# Tuning a minibinder against a bacterial plasmid stabilization protein

The starting design is a 94-residue minibinder that rests two helices and a loop against a protein from a bacterial plasmid stabilization system. All structures here are computer models, and every effect on binding is predicted from them rather than measured.

Target sequence: MREISFSSSFKRSFKKRIKGNVDLEAKFWQKVERFTADPFDQSLKTHKLSGKLDELWSFSVDYDARVLFYFTDEGNAVFVDIGSHDEVY

Starting binder: MSEAVKKFEELLKESAKSEEISGNAIVAMAKLLKFGYKEKGKEAAEIVSEIDPELGEEFKRVAENAKSEEEANARFQYLSWDSIEALKRLLASQ

Co-folded model of the target and the binder:
């Protein structure tokens, strides 16, 4: 299984944008479980970003919410942001 | 205290010593409380209250009020995250 670390910026974004939405919170944690098994599980729609977000990746929590993350040199993942398209891009 | 809650406490303490916040640990901690959440959440509340009384009350509230194992699990995941951070702050103050 892949190790996933949450940055402090990720916690702040989660608290601001996700916490309190019970359905979205539940979907997030279900996606985290899938991510630990396979970051490229088809349901995640994982893709690499370009431009200023080079080296960052995105996966979908919901049609309206995604996580931004990067892979470490060891192949682990660090979550750095979560929110809607406009909030994270 | 149940075996699952003892493992929850061990994982909480291990996670608080790590430099990073492990998403894997959070998921595992909440899953330990999911099945039988009405009792296990209250037991976890006792452990967490020694770190942060307000967080302990939140665990108890979830145990008493959640309508399903799935709802309890989701709420315990966030509370476990808060608990790891609270314990890290407590340890850093020593």
């Amino acid at each position: 299984m892949r190790e996933i670390s949450f940055s402090s910026s990720f916690k702040r974004s989660f608290k601001k944008r996700i916490k309190g939405n019970v359905d979205l919170e539940a979907k997030f944690w279900q996606k985290v479980e899938r991510f630990t098994a396979d970051p490229f599980d088809q349901s995640l729609k994982t893709h690499k970003l370009s431009g200023k977000l080079d080296e960052l990746w995105s996966f979908s929590v919901d049609y309206d919410a995604r996580v931004l993350f990067y892979f470490t040199d060891e192949g682990n993942a660090v979550f750095v942001d979560i929110g809607s398209h406009d909030e994270v891009y | 205290m149940s075996e699952a809650v003892k493992k929850f406490e061990e994982l909480l303490k291990e996670s608080a010593k790590s430099e990073e916040i492990s998403g894997n640990a959070i998921v595992a901690m909440a899953k330990l409380l999911k099945f039988g959440y009405k009792e296990k959440g209250k037991e976890a509340a006792e452990i967490v209250s020694e770190i942060d009384p307000e967080l302990g009350e939140e665990f108890k509230r979830v145990a008493e009020n959640a309508k399903s194992e799935e709802e309890a699990n989701a709420r315990f995941q966030y509370l476990s995250w808060d608990s790891i951070e609270a314990l890290k702050r407590l340890l850093a103050s020593q």

Binder residues Ile21 and Gly23 pair backbone to backbone with a target strand, hydrogen bonding to its Phe6 and Ile4. From the binder's second helix, Ile26 and Val27 lean on target Trp29. From the fifth, Trp81 nestles among the target's Phe6, Phe10, Phe14 and Trp29, while binder Asp82 and Glu85 form salt bridges with target Lys11.

Each round modifies the baseline, meaning the best design so far.

## Round 1: G23A and V27M

What happens when two residues in the second helix grow? Predicted affinity rises, and G23A and V27M enter the baseline.

Ala23 keeps glycine's backbone bond and adds a methyl group against target Ile4 and Phe6. Met27 still touches target Trp29 but trades Glu33 for Val32. Binder Arg75 also gains a salt bridge to target Glu25. Improved nonpolar packing is a plausible cause, though neither change is tested alone.

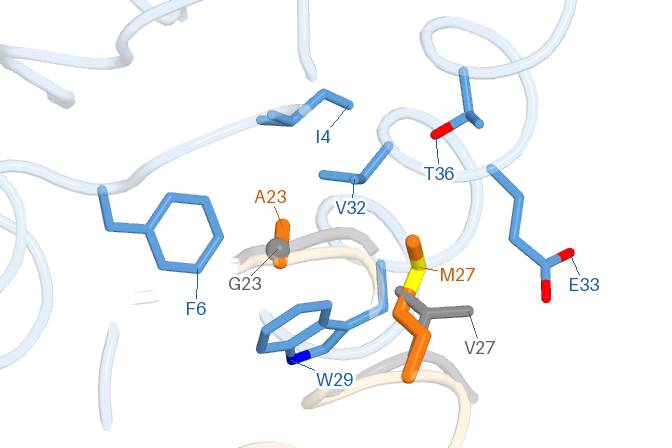
G23A and V27M near target Ile4, Phe6, Trp29 and Val32, with old side chains gray, new ones orange and target residues blue. Throughout, dashed lines are the polar contacts of just the one model drawn; the text goes by what most predictions agree on, which may be fewer bonds.

## Round 2: A23Q and D82S

How does the polar pair A23Q and D82S fare? It is predicted to bind far worse.

The binder shifts to a different pose. Gln23 bonds to the backbone of target Phe6 in place of alanine's strand contacts, and Ser82 loses the salt bridge to target Lys11.

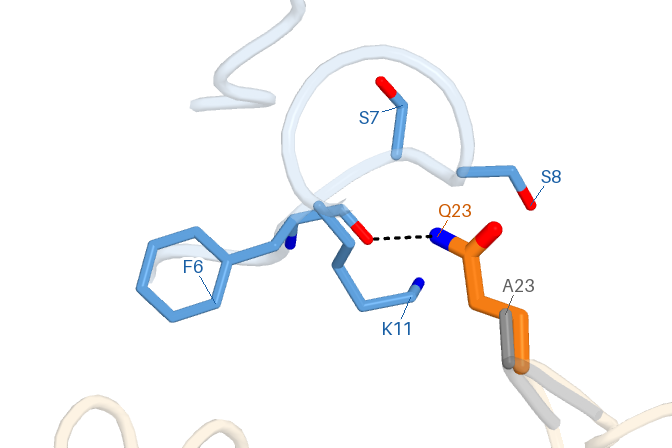
A23Q near target Phe6, Ser7 and Ser8, with the old binder overlaid on the new pose.

## Round 3: E20I, A23L and R75A

What do the nonpolar changes E20I, A23L and R75A bring? Predicted affinity falls sharply.

Leu23 extends to target Trp29 and Phe79, but binder Ile21 loses its backbone bond, suggesting that the bulk disturbs strand pairing. Ile20 cannot keep glutamate's hydrogen bond to target Ser5, and Ala75 gives up target Val22 and Glu25.

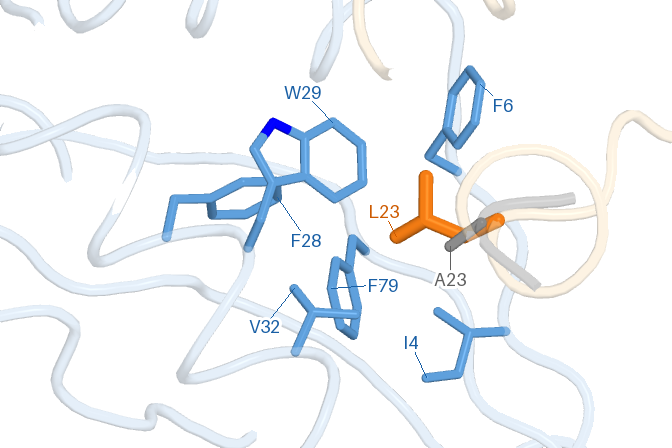
A23L among target Ile4, Phe6, Trp29 and Phe79.

## Round 4: I21L and M27Q

Do I21L and M27Q suit the site? The variant is predicted to bind much worse.

The contacts don't explain it. Both residues keep their partners, and Gln27 even adds a hydrogen bond to the backbone of target Trp29. Placing an amide against nonpolar side chains may carry a cost.

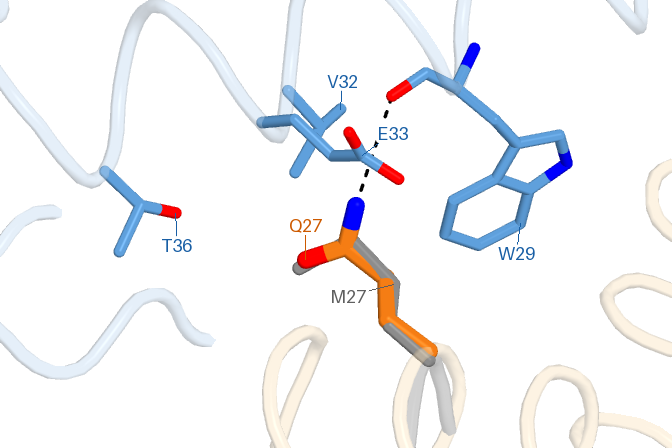
M27Q beside target Trp29 and Val32.

## Round 5: A23L, Q77M and W81V

What if A23L and Q77M accompany W81V? Predicted affinity drops steeply.

The model cannot place this binder reliably, so its contacts are unknown. One suspect is Val81, which is much too small to cover the target's aromatic patch as tryptophan does.

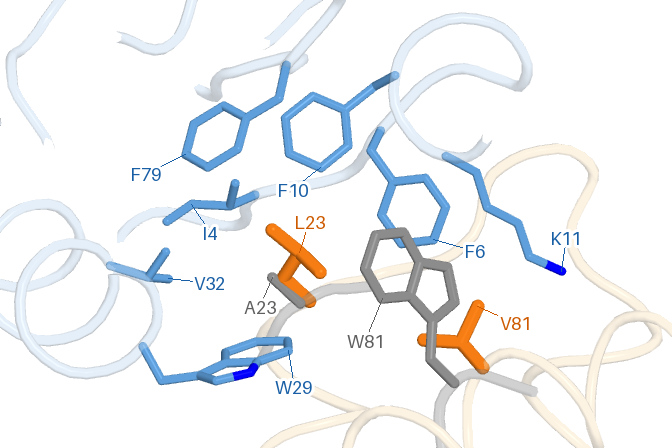
A23L and W81V with target Phe6, Phe10 and Trp29.

## Round 6: I21P and E70R

How do I21P and E70R work together? They are predicted to bind worse than the baseline.

Arg70 finds a salt bridge to target Asp23, where glutamate had no steady partner. Pro21 retains the backbone bond to target Phe6 but loses the packing, and binder Glu20 lets go of target Ser5. Proline's rigid ring may distort the loop.

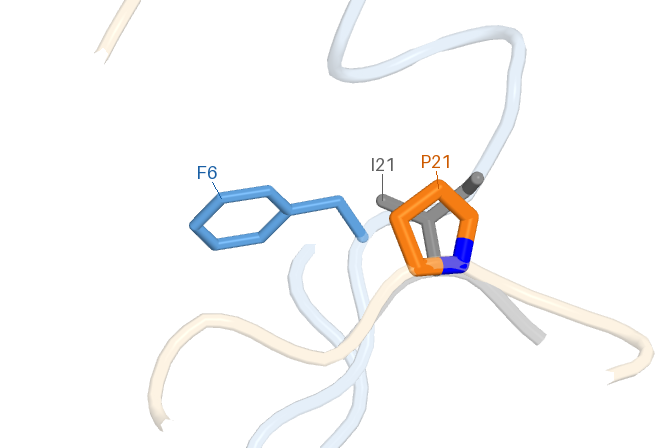
I21P next to target Phe6.

## Round 7: E20H and Q77R

Where do E20H and Q77R lead? To a large fall in predicted affinity.

His20 touches more of the target but lacks the hydrogen bond to its Ser5, and binder Asn24 loses its bond to target Arg2. Arg77, like glutamine, lies against target Trp29. The wider contact may not repay the lost hydrogen bonds.

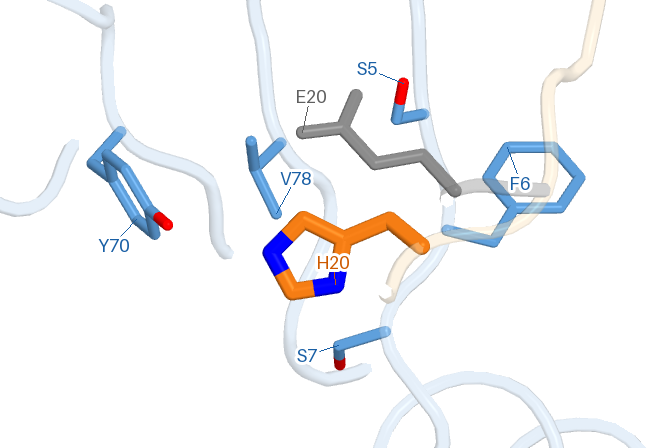
E20H near target Ser5, Phe6, Ser7 and Val78.

## Round 8: E20L, N24Q and E70Q

What comes of E20L, N24Q and E70Q? Predicted affinity holds about level, and the baseline stays.

Leu20 swaps the hydrogen bond to target Ser5 for contact with target Val78. Gln24 preserves asparagine's bonds to the target backbone at Arg2 and Ile4, while position 70 remains unengaged. Binder Ile21 stops packing against target Phe6, a loss that seems tolerable here.

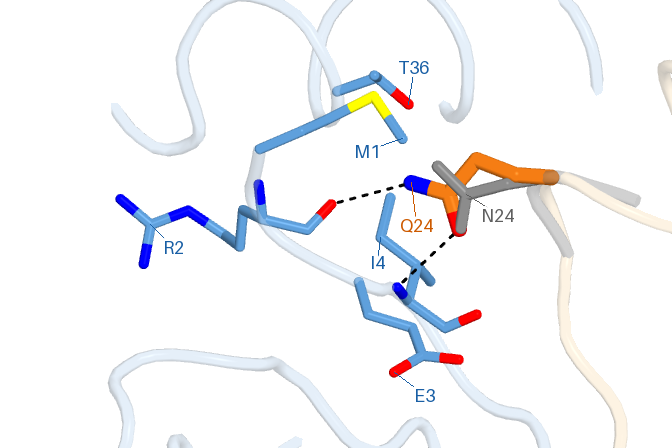
N24Q alongside target Arg2, Glu3 and Ile4.

## Round 9: I26V and D82L

How does the design respond to I26V and D82L? It is predicted to bind far worse.

The shorter Val26 keeps target Trp29 but no longer reaches Phe6. Leu82 only grazes target Lys11, formerly a salt bridge partner. That lysine also loses binder Tyr78 and sits near binder Arg89, where like charges probably repel.

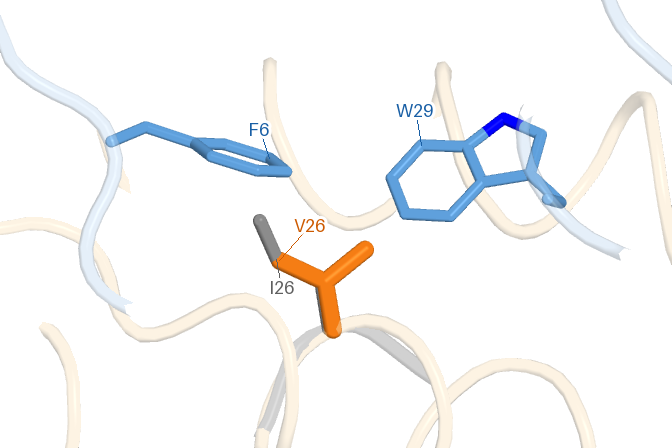
I26V with target Phe6 and Trp29.

## Round 10: I21F, S22V and R75Y

What about I21F and S22V in the loop, plus R75Y? Predicted affinity falls a long way.

No dependable pose emerges, leaving the cause open. Phenylalanine might crowd the strand pairing at position 21, and tyrosine cannot reproduce arginine's salt bridge to target Glu25.

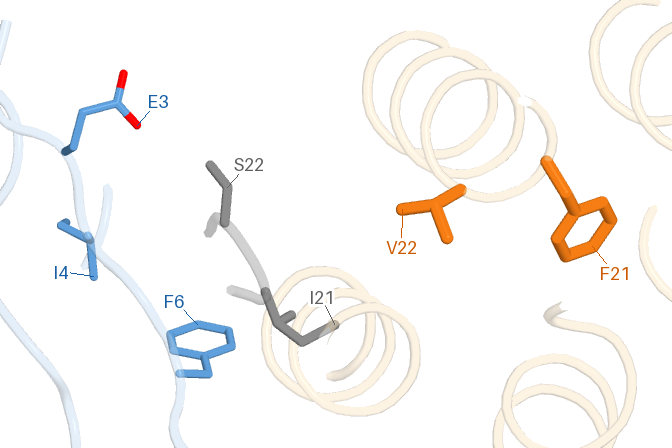
I21F and S22V near target Glu3, Ile4 and Phe6, with the variant overlaid on the earlier pose.

## Round 11: I26S, R75Y and E85D

Does combining I26S, R75Y and E85D pay? This version is predicted to bind much worse.

Small, polar Ser26 leaves target Phe6 and scarcely brushes Trp29, while binder Ile21 detaches from the strand. Tyr75 meets target Glu25 without a salt bridge. Asp85 still pairs with target Lys11, and binder Glu58 newly pairs with target Lys19, apparently too little compensation.

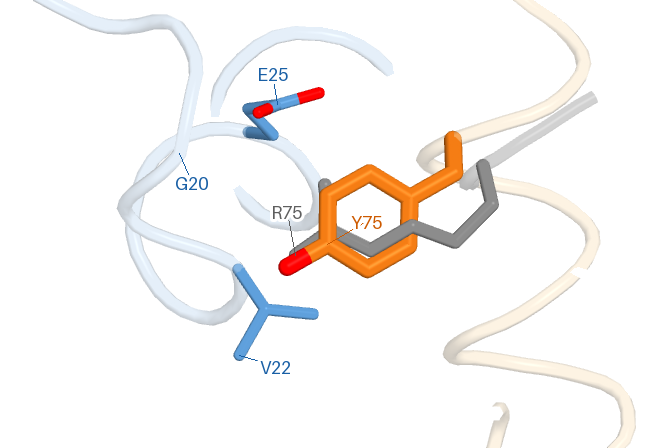
R75Y beside target Val22 and Glu25.

## Round 12: A23Q and I26P

What follows from A23Q and I26P in the second helix? A steep decline in predicted affinity.

The binder settles differently, with Gln23 moving from target Ile4 and Phe6 to Ser7 and Ser8. Pro26 keeps none of isoleucine's aromatic contacts and, lacking a backbone NH, may also strain the helix.

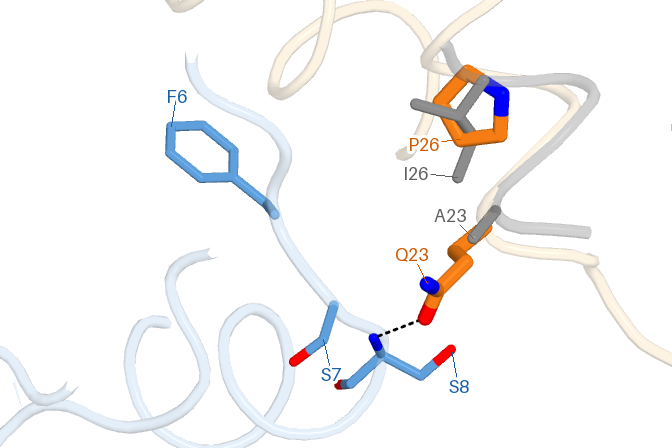
A23Q and I26P near target Phe6, Ser7 and Ser8, with the old binder overlaid on the new pose.

## Round 13: I21V, R75V and Q77D

How do the shorter side chains of I21V, R75V and Q77D perform? The result is predicted to bind far worse.

Its placement is too uncertain to read contacts from. Chemically, Val75 removes the charge facing target Glu25, and Asp77 would put a water-loving carboxylate beside target Trp29.

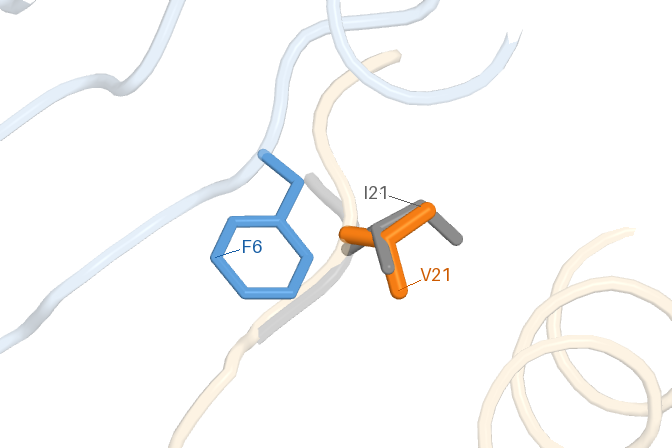
I21V next to target Phe6.

## Round 14: I26V and Q77F

What if I26V comes with an aromatic ring from Q77F? Predicted affinity falls heavily.

Phe77 touches target Trp29, as glutamine does. Val26 again misses target Phe6, and binder Ile21 stops packing there too. This echo of round 9 suggests that isoleucine's extra carbon matters at 26, although Phe77 could share the blame.

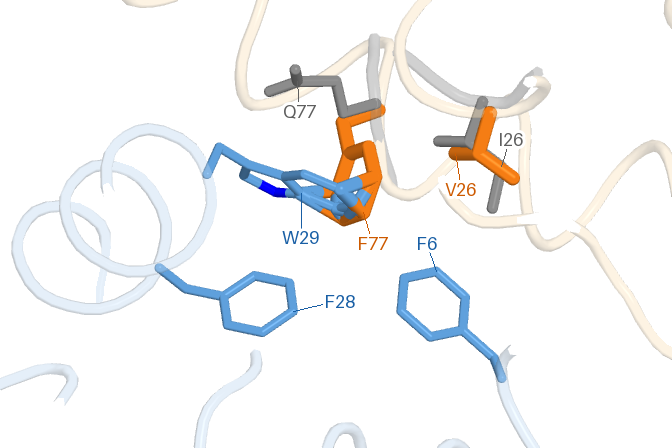
I26V and Q77F around target Phe6 and Trp29.

## Round 15: N24L and D82Q

What is the effect of N24L with D82Q? The pair is predicted to bind much worse.

Leu24 touches target Met1 and Thr36 but has no side-chain amide to bond with the target backbone. Target Lys11 loses both its salt bridge from position 82 and its contact with binder Tyr78. Either lost polar anchor could be responsible.

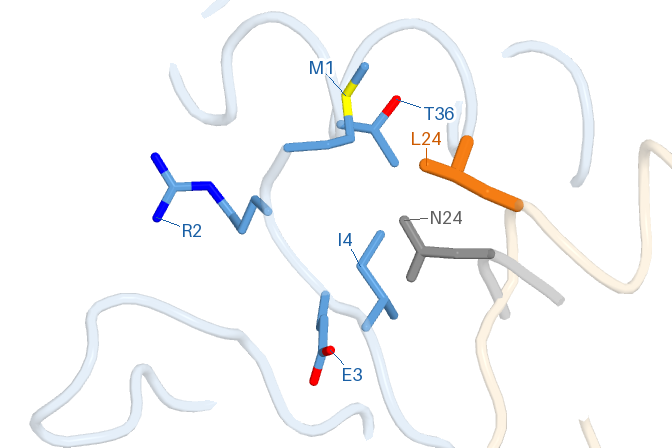
N24L near target Met1, Arg2, Ile4 and Thr36.

## Round 16: M27I, N73G and Q77A

How do M27I, N73G and Q77A play out? Predicted affinity rises, and all three join the baseline.

Ile27 keeps methionine's contacts with target Trp29 and Val32 and adds Glu33. Ala77 still touches target Trp29, while position 73 stays off the interface. Binder Glu70 now meets target Ala26, though binder Glu85 packs less against target Lys11. A small residue at 77 may let the helix sit more snugly, but the credit cannot be divided.

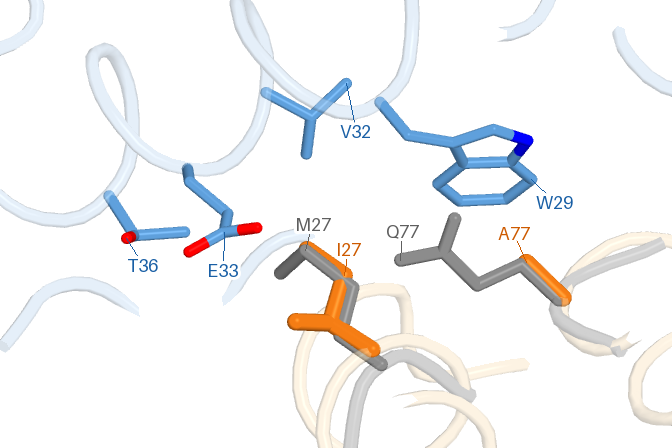
M27I and Q77A with target Trp29, Val32 and Glu33.

## Round 17: A23M and R75H

What do A23M and R75H do to this baseline? Its predicted affinity falls.

Met23 stretches to target Phe10 and Trp29, yet target Phe6 loses its backbone bond with binder Ile21 and its contact with binder Ile26. As with leucine, bulk at 23 seems to loosen the strand pairing. His75 merely skims target Glu25, without the salt bridge.

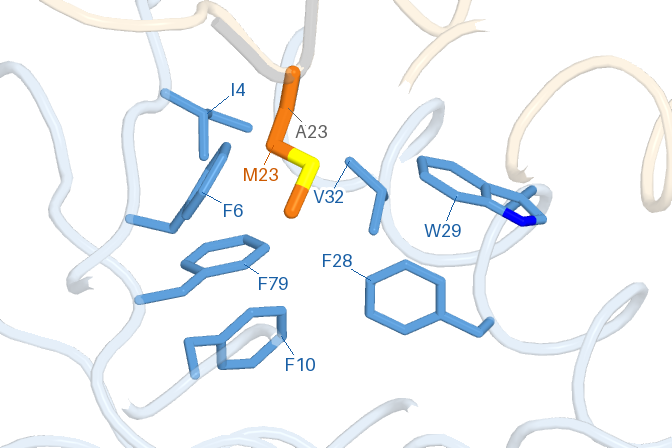
A23M among target Ile4, Phe6, Phe10 and Trp29.

## Round 18: I21G, K31H and W81Q

How does the binder take I21G, K31H and W81Q? It is predicted to bind far worse.

The model finds no trustworthy arrangement. The changes remove side chains that touched target Phe6, paired with target Glu33 and covered the aromatic patch, so any could contribute.

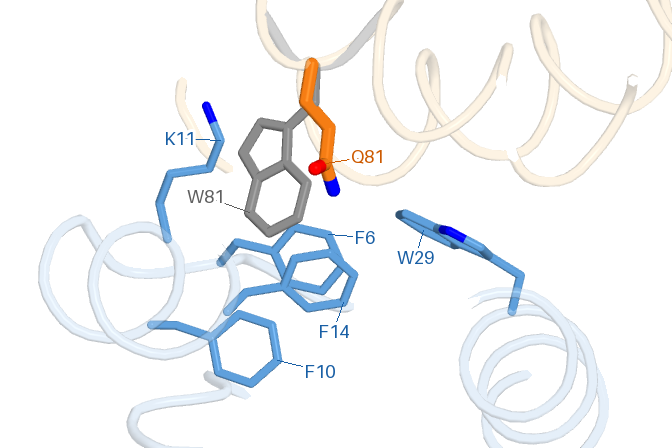
W81Q near target Phe6, Phe10, Phe14 and Trp29, with the variant overlaid on the earlier pose.

## The resulting design: G23A, V27I, N73G and Q77A

The best design comes from round 16 and is predicted to bind far better than the start, with a confidently modelled interface.

Final binder: MSEAVKKFEELLKESAKSEEISANAIIAMAKLLKFGYKEKGKEAAEIVSEIDPELGEEFKRVAENAKSEEEAGARFAYLSWDSIEALKRLLASQ

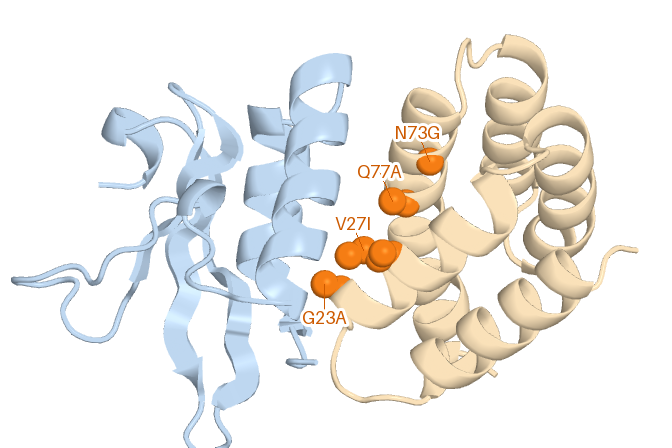
The final complex, with the target pale blue, the binder pale orange and side chains that differ from the start as orange spheres.

## What this target wants

Because the changes come in groups, these preferences are inferences. The predictions favor nonpolar cover for the target's Phe6 and Trp29 region: binder Trp81 and Ile26, a hydrophobic residue such as isoleucine at 27, and compact alanines at 23 and 77.

They also favor hydrogen bonds to the target backbone, made by the binder's main chain at 21 and 23 and an amide side chain at 24. Around that core, they prefer matched charges: binder Asp82 and Glu85 for target Lys11, binder Arg75 for target Glu25, and binder Lys31 for target Glu33.

The predictions argue against enlarging Ala23, shrinking Ile26, replacing Ile21 or Trp81, and removing the charges at 75 and 82. Touching more of this target does not by itself raise predicted affinity, particularly when the strand pairing suffers.